Interviewer: What is the target?

Designer: It is a rhodanese-like domain-containing protein from Flavobacterium, possibly just one domain of it. The binder is a 77-residue minibinder.

Interviewer: Here is the target sequence: MKNQILKTSLTAIAFLWAVAVFSQGQSANVLLDAFYSKIKTQKSPQIIDARGPDEFALNHIEGAVNFNTKSEDFEKRVAALDSTKPVFIYSIAAYRSGLLSTELSKRGFSEVYILEGGIANWIGGGNLFTVI

And the starting design: MELKFEFLRHRKLKDGFIEFTFKEVNSGMVFSIVAKGKKLHVRILSKPKQSKEEILIFIYNQKQIKKALRKEQKKIQ

A model of the two together, with the target as the first chain:
Amino acid sequence: MKNQILKTSLTAIAFLWAVAVFSQGQSANVLLDAFYSKIKTQKSPQIIDARGPDEFALNHIEGAVNFNTKSEDFEKRVAALDSTKPVFIYSIAAYRSGLLSTELSKRGFSEVYILEGGIANWIGGGNLFTVI
Amino acid sequence: MELKFEFLRHRKLKDGFIEFTFKEVNSGMVFSIVAKGKKLHVRILSKPKQSKEEILIFIYNQKQIKKALRKEQKKIQ
């Protein structure tokens, strides 16, 4: 018995389950192409550099603001964000971005995206960055 | 580690700014710079295969990038 319809249904259920699991959180790690594409849909994208201030001062993604969970003005910076719009977070790796993403999700942010591979992926993809 | 830059070209953009293009000799990485006020807008145009570490070295050595740019800017004044 060739259960091609059953195999397709089980595969579709597994796919929907995987999508549902990823969609249950208010944040997601995304690859560079998705990160860039989502930013381009925004008139005023909310881009956060979760690195330290010295790292940000050397270079950053154009339009990014700098803060993380250790920033003295963290609560003020979070209050300045629009929780109904996407937030795009990057760092060197995932740790500082993940900490910030967790705090934003707790505060009701609807969409939070973390750049997989951090700023090196952004720059290596030929995307514009700023040097101060 | 010291980066080494070879100047390739410059061109005037539609908005009147000047784009300078360089190659980092050791990595072969090609990049462009447009200076707008105090900010340098940089884009990598071509990179070698083992690029993550080289990109990190590049982005943390901004003084050398600025020095290379200043040298070429003086030539066109």

Where is the site?

Designer: On the target, it spans helical residues Leu58, Ile119, Ala120, Ile123 and Gly124, a strand from Phe129 to Val131, and loop residues including Asn59, Ile92, Gly126, Leu128 and Ile132. Every structure and binding outcome here is predicted, not measured. Each design is built on, and compared with, the best so far, the incumbent.

Interviewer: We begin with Leu56→Trp and Ile59→Met, in the binder's first helix. What do the old residues touch?

Designer: That is unknown, as the starting design cannot be placed reliably. Predicted affinity rises, making this the incumbent. Trp56 rests on the target's Ile92. Met59 lies against the target's Ile119, Ala120 and Ile123, and its backbone hydrogen-bonds to the target's Asn59. Flexible methionine plausibly suits that hydrophobic patch, but the credit belongs to the pair.

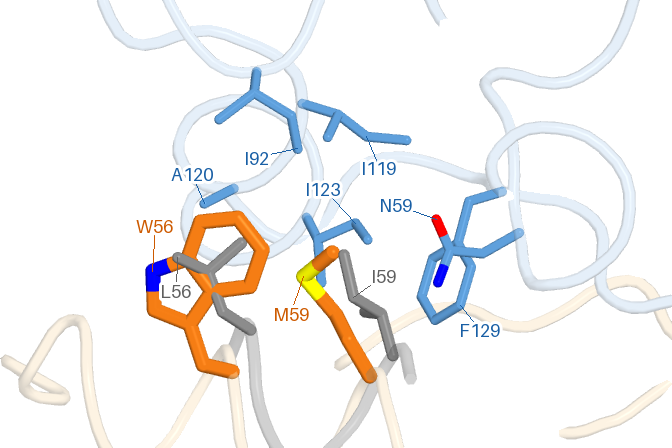
Leu56→Trp and Ile59→Met near the target's Asn59, Ile92, Ile119, Ala120 and Ile123, with old side chains gray, new ones orange and target residues blue. Dashes in these pictures mark polar contacts in a single prediction; some don't hold up in repeat predictions, and the text doesn't count them.

Interviewer: What about Tyr60→Phe with Lys66→Trp?

Designer: Tyr60, in the first helix, touches the target's Leu58, while Lys66, in the second, hydrogen-bonds to the backbone of the target's Ile132. The calculation strongly disfavors the pair, and no reliable pose remains. Losing lysine's flexible donor may matter, as may losing tyrosine's hydroxyl.

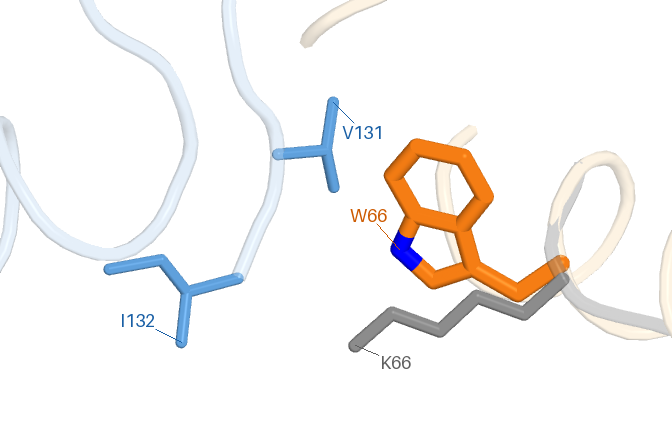
Lys66→Trp, overlaid on the incumbent's pose, near the target's Val131 and Ile132.

Interviewer: And Val42→Leu alone?

Designer: Val42, in the binder's fourth strand, pairs backbone to backbone with the target's Phe129 and leans against it. Predicted affinity falls, and the placement becomes uncertain. Leucine branches farther from the backbone, which may fit poorly beside that ring.

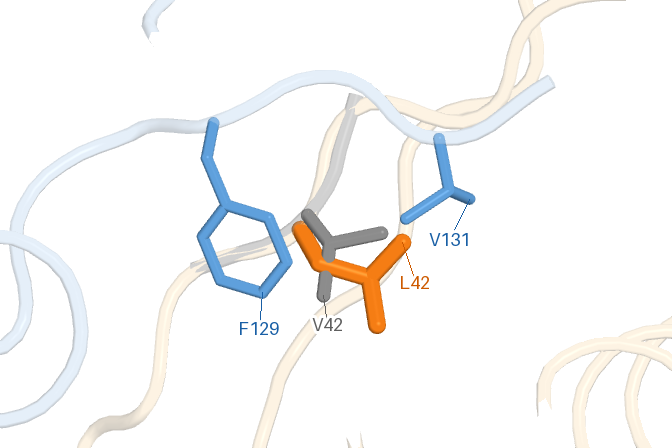
Val42→Leu beside the target's Phe129 and Val131.

Interviewer: How do Arg43→Tyr and Phe58→Tyr fare?

Designer: Arg43, on the same strand, lies against the target's Gly126 and Leu128; Phe58, in the first helix, meets its Phe129. The pair is predicted to impair binding severely, with no dependable pose. A rigid ring may suit the loop poorly, or the hydroxyl at 58 may be buried without a partner.

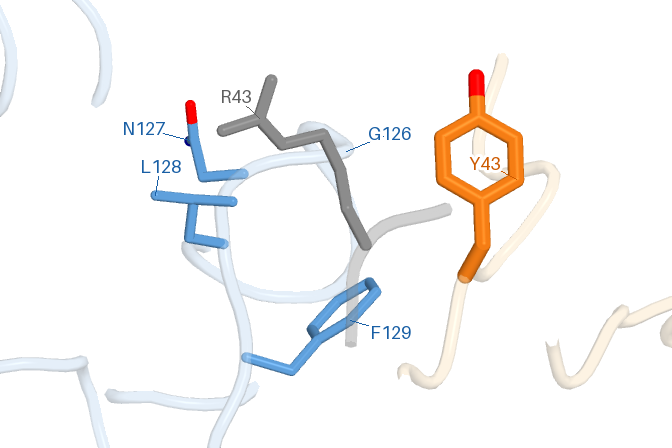
Arg43→Tyr near the target's Gly126, Asn127, Leu128 and Phe129.

Interviewer: What does Val42→Gln do?

Designer: It replaces the valine paired with the target's Phe129. The calculation favors it, and it becomes the incumbent. Gln42 keeps valine's contacts, while the binder's His41 now touches and hydrogen-bonds to the target's Thr130. Perhaps glutamine's slender, neutral side chain lets the strands settle together better.

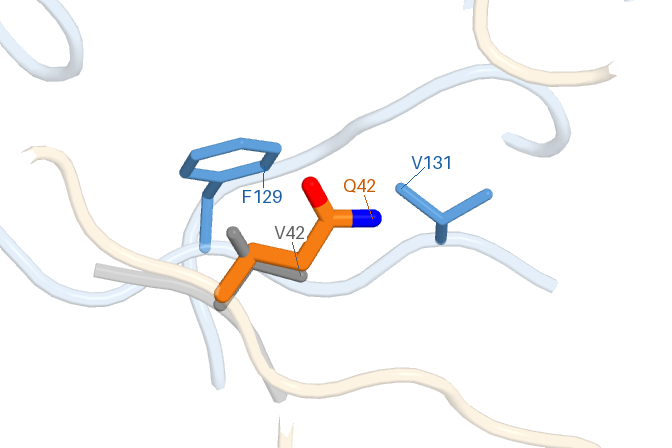
Val42→Gln beside the target's Phe129 and Val131.

Interviewer: Now Ile44→Lys with Tyr60→Gln?

Designer: The strand's Ile44 touches the target's Ile123, and Tyr60 its Leu58. Predicted affinity falls sharply, and the binder has no clear placement. Both changes put polar groups where hydrophobic surfaces meet, so either could be responsible.

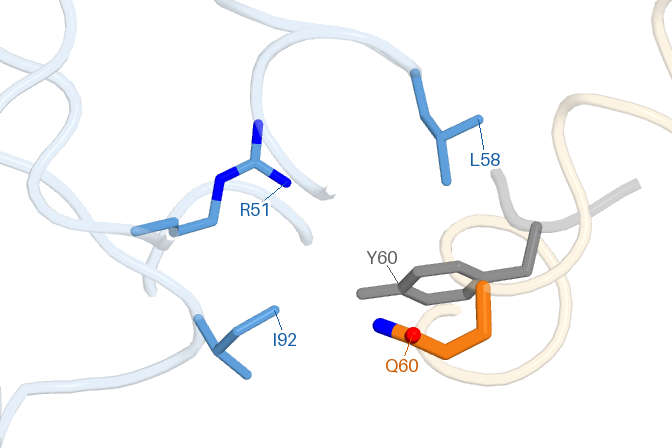
Tyr60→Gln near the target's Arg51, Leu58 and Ile92.

Interviewer: What happens with Phe58→Trp and Lys66→Tyr?

Designer: Phe58 now contacts the target's Ile123 as well as Phe129, and Lys66 bonds to the backbone of its Ile132. This design is heavily disfavored by the calculation, with no trustworthy pose. Tryptophan may crowd the contact, and tyrosine may not reproduce lysine's bond.

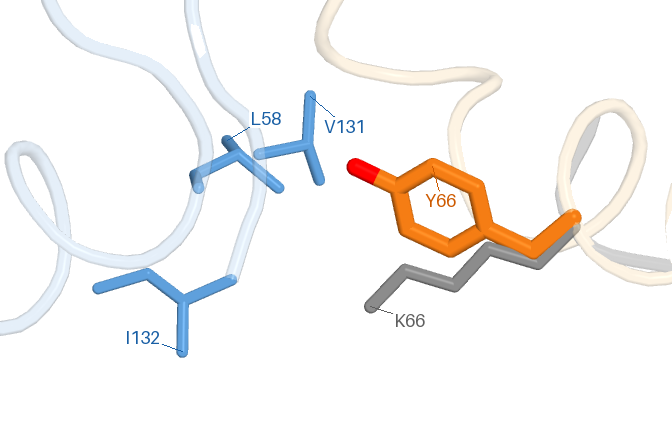
Lys66→Tyr, overlaid on the incumbent's pose, near the target's Leu58, Val131 and Ile132.

Interviewer: And His41→Phe with Phe58→Tyr?

Designer: His41 touches the target's Leu128 and Thr130, hydrogen-bonding to the latter; Phe58 meets its Ile123 and Phe129. Predicted affinity drops steeply and the pose is unresolved. Phenylalanine's ring cannot make histidine's bond, though Tyr58 is again a suspect.

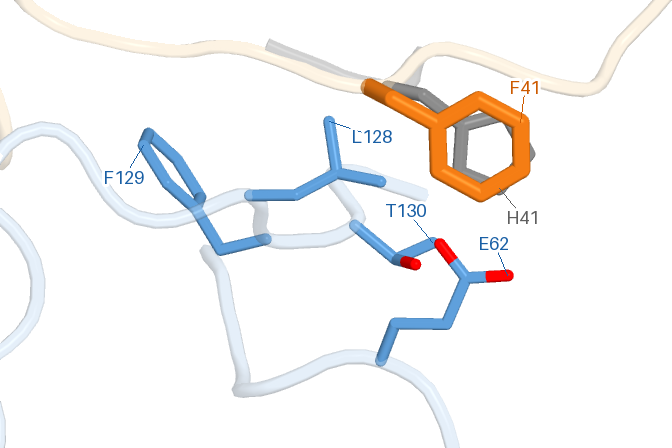
His41→Phe near the target's Glu62, Leu128, Phe129 and Thr130.

Interviewer: How about Leu40→Met and Gln50→His?

Designer: Leu40, on the strand, pairs with the backbone of the target's Val131, while Gln50, in a loop, has no lasting target contact. The pair is predicted to improve binding and is carried forward. Met40 keeps the pairing and adds packing against Val131, and Trp56 gains the target's Ala120. His50 makes no lasting contact either, so methionine's reach is the likelier cause, though it is not isolated.

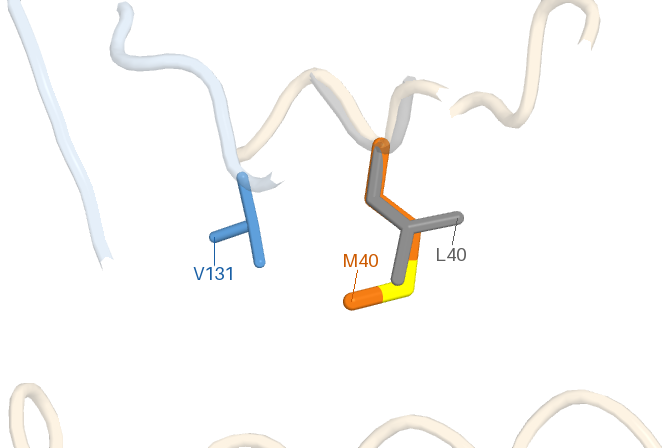
Leu40→Met beside the target's Val131.

Interviewer: What comes of Met40→Tyr with Arg43→Val?

Designer: Met40 pairs with and rests on the target's Val131, and Arg43 now hydrogen-bonds to the backbone of its Gly126. The calculation strongly disfavors this design and cannot place it reliably. Valine's side chain cannot donate that bond, and tyrosine may be too bulky beside Val131.

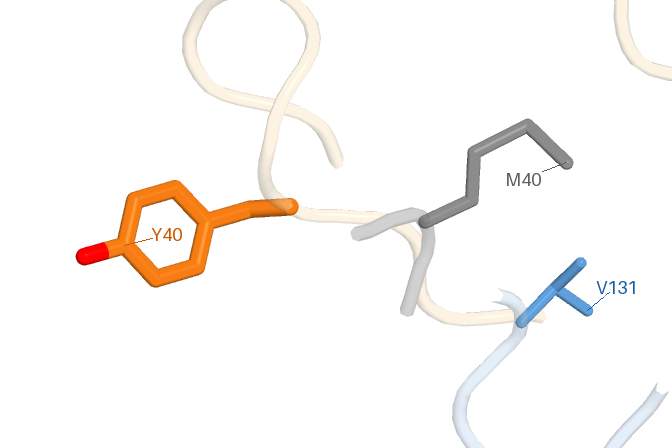
Met40→Tyr, overlaid on the incumbent's pose, beside the target's Val131.

Interviewer: And Met29→Ile with Lys39→Asp?

Designer: Met29, in the third strand, has no persistent target contact; Lys39, in the fourth, touches the target's Thr130. Predicted affinity is about unchanged, so the incumbent stays. Ile29 remains uninvolved, and Asp39 touches the target's Thr130 and Ile132. Tolerating a charge reversal suggests that position 39 is peripheral.

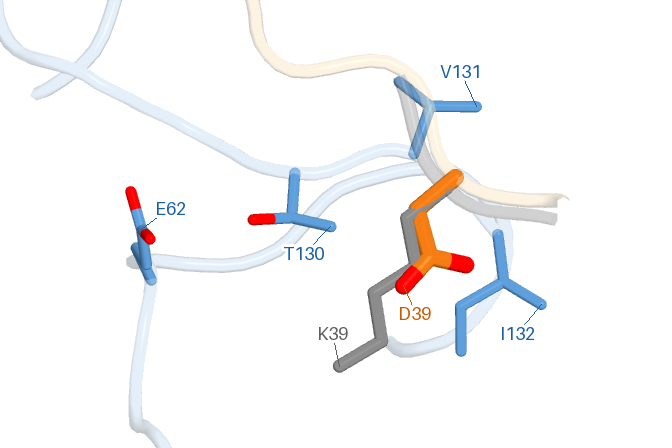
Lys39→Asp near the target's Glu62, Thr130, Val131 and Ile132.

Interviewer: What about Arg43→Leu and Ile55→Phe?

Designer: Arg43 bonds to the target's Gly126 backbone, and Ile55, in the first helix, sits against its Ala120, Ile123 and Gly124. The pair is predicted to impair binding greatly, leaving no credible pose. Leucine forfeits the bond, and alanine and glycine let a helix approach closely, perhaps leaving no room for a ring.

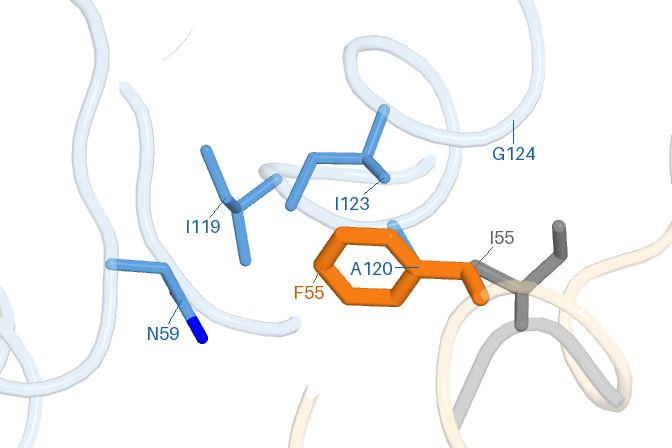
Ile55→Phe, overlaid on the incumbent's pose, near the target's Ala120, Ile123 and Gly124.

Interviewer: How does Gln42→Glu with Arg43→Gln do?

Designer: These residues hold the target's Phe129 and Gly126 respectively. Predicted affinity plunges, and the placement is uncertain. Glutamate keeps glutamine's shape but brings a charge beside a hydrophobic ring, while Gln43 may be too short for arginine's bond.

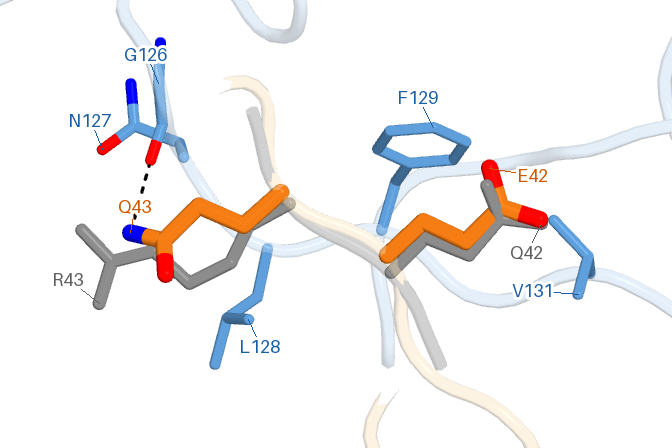
Gln42→Glu and Arg43→Gln near the target's Gly126, Leu128, Phe129 and Val131.

Interviewer: And His41→Phe with Gln42→Ile?

Designer: His41 bonds to the target's Thr130, and Gln42 pairs with its Phe129. The calculation disfavors this by a wide margin and finds no firm pose. The histidine bond is again removed, and isoleucine may fit poorly; their effects cannot be separated.

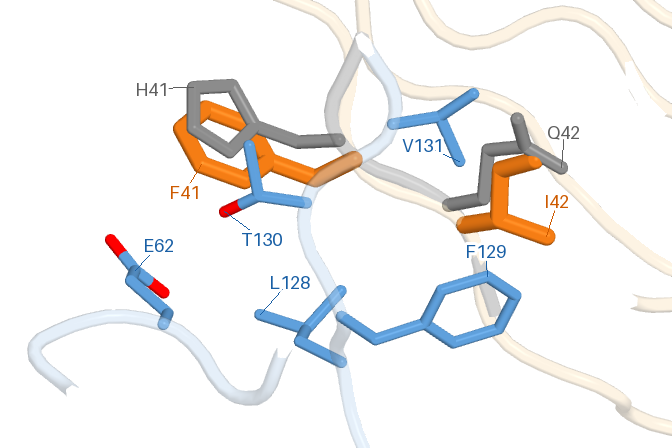
His41→Phe and Gln42→Ile near the target's Leu128, Phe129, Thr130 and Val131.

Interviewer: What of Gln42→Trp with Lys66→Ile?

Designer: Gln42 lies against the target's Phe129, and Lys66 bonds to its Ile132 backbone. Predicted affinity falls a long way, again without a reliable pose. Tryptophan may obstruct strand pairing, and isoleucine has no side-chain donor.

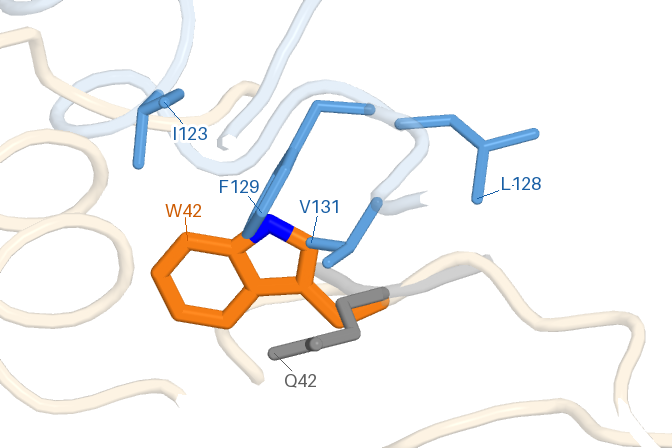
Gln42→Trp, overlaid on the incumbent's pose, near the target's Ile123, Leu128, Phe129 and Val131.

Interviewer: And Gln42→Phe by itself?

Designer: It replaces the glutamine paired with the target's Phe129, and is predicted to impair binding severely. The pose shifts. Phe42 touches the target's Ile123 and Ile132 and pairs with Thr130 instead, while Met40 moves from the target's Val131 to Ile132. The binder's Val34 picks up Phe129, and its Lys39 loses Thr130. The ring apparently pushes the strands out of register, and the new contacts do not compensate.

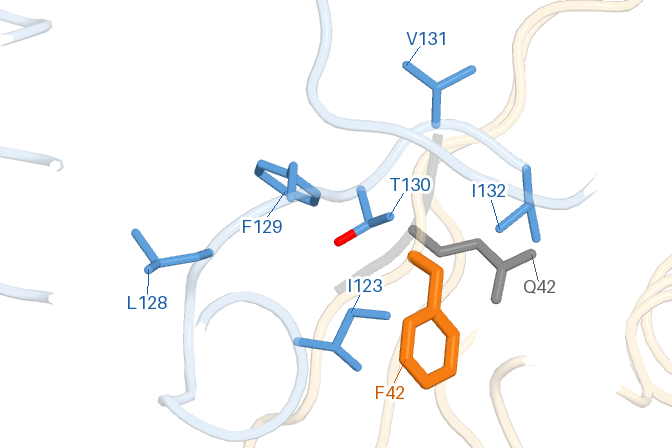
Gln42→Phe near the target's Ile123, Phe129, Thr130, Val131 and Ile132.

Interviewer: How do Lys39→His and Met59→Thr fare?

Designer: Lys39 touches the target's Thr130; Met59 covers its Ile119, Ala120 and Ile123 and bonds through the backbone to its Asn59. The calculation strongly disfavors the pair. His39 makes the same contacts as the tolerated aspartate, but Thr59 has only a hydrogen bond to the target's Asn59. Elsewhere, the binder's Arg43, Phe58 and Gln62 lose the target's Gly126, Ile123 and Leu58 respectively. Short, polar threonine is the likelier cause, since it leaves methionine's packing unfilled.

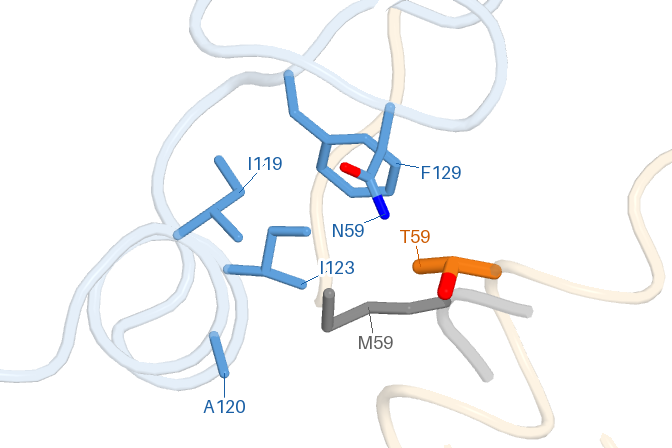
Met59→Thr near the target's Asn59, Ile119, Ala120 and Ile123.

Interviewer: What does Trp56→Lys do?

Designer: Trp56 rests on the target's Ile92 and Ala120. Predicted affinity holds about level, and the incumbent stays. Lys56 has no lasting target contact, so the ring's packing seems dispensable here. That hints, without proving it, that Met59 matters more in the opening pair.

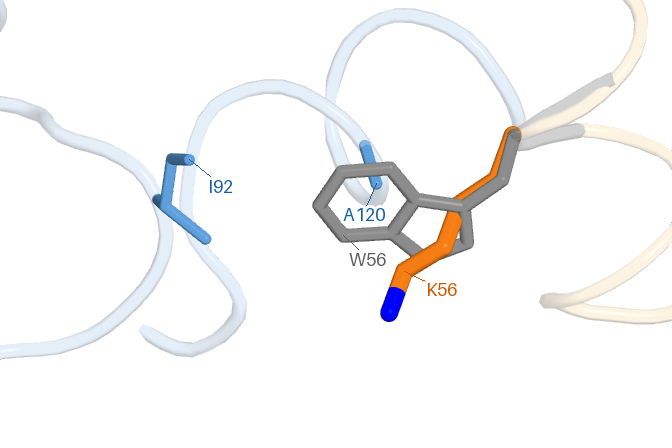
Trp56→Lys near the target's Ile92 and Ala120.

Interviewer: Which design is best overall?

Designer: The one carrying Leu40→Met, Val42→Gln, Gln50→His, Leu56→Trp and Ile59→Met. The calculation favors it greatly over the start and models its interface with confidence. Its sequence is: MELKFEFLRHRKLKDGFIEFTFKEVNSGMVFSIVAKGKKMHQRILSKPKHSKEEIWIFMYNQKQIKKALRKEQKKIQ

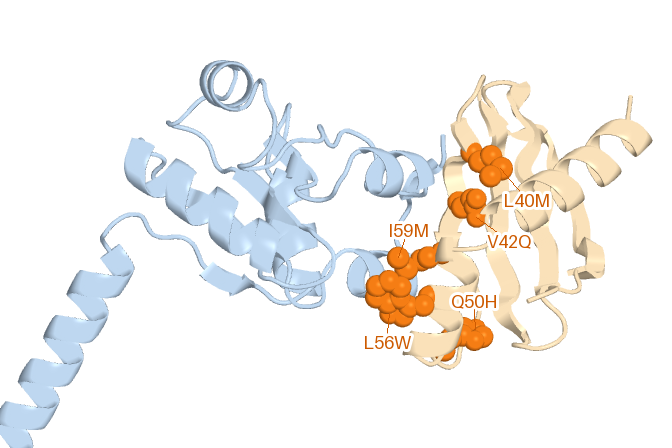
The final complex, with the target pale blue, the binder pale orange and side chains that differ from the start as orange spheres.

Interviewer: So what does this target want from a binder?

Designer: The predictions favor a strand paired in register with the target's Phe129 to Val131. On the binder, that means flexible Met40 against Val131, hydrogen-bonding His41 at Thr130, slender, neutral Gln42 at Phe129, and long Arg43 donating to the Gly126 backbone.

They also favor hydrophobic cover for the target's helix around Ile123, from the binder's Ile44, Ile55, Phe58 and Met59. At the edge, the binder's Tyr60 and Gln62 meet the target's Leu58, and Lys66 donates to its Ile132 backbone. Binder positions 29, 39 and 56 appear more forgiving.

The clearest things to avoid are leucine or phenylalanine at 42, each disfavored on its own. With less certainty, because the evidence comes from paired changes, the predictions argue against larger rings at 40, 55 or 58, polar replacements at 44, 59 or 60, and giving up the hydrogen-bonding side chains at 41, 43 and 66.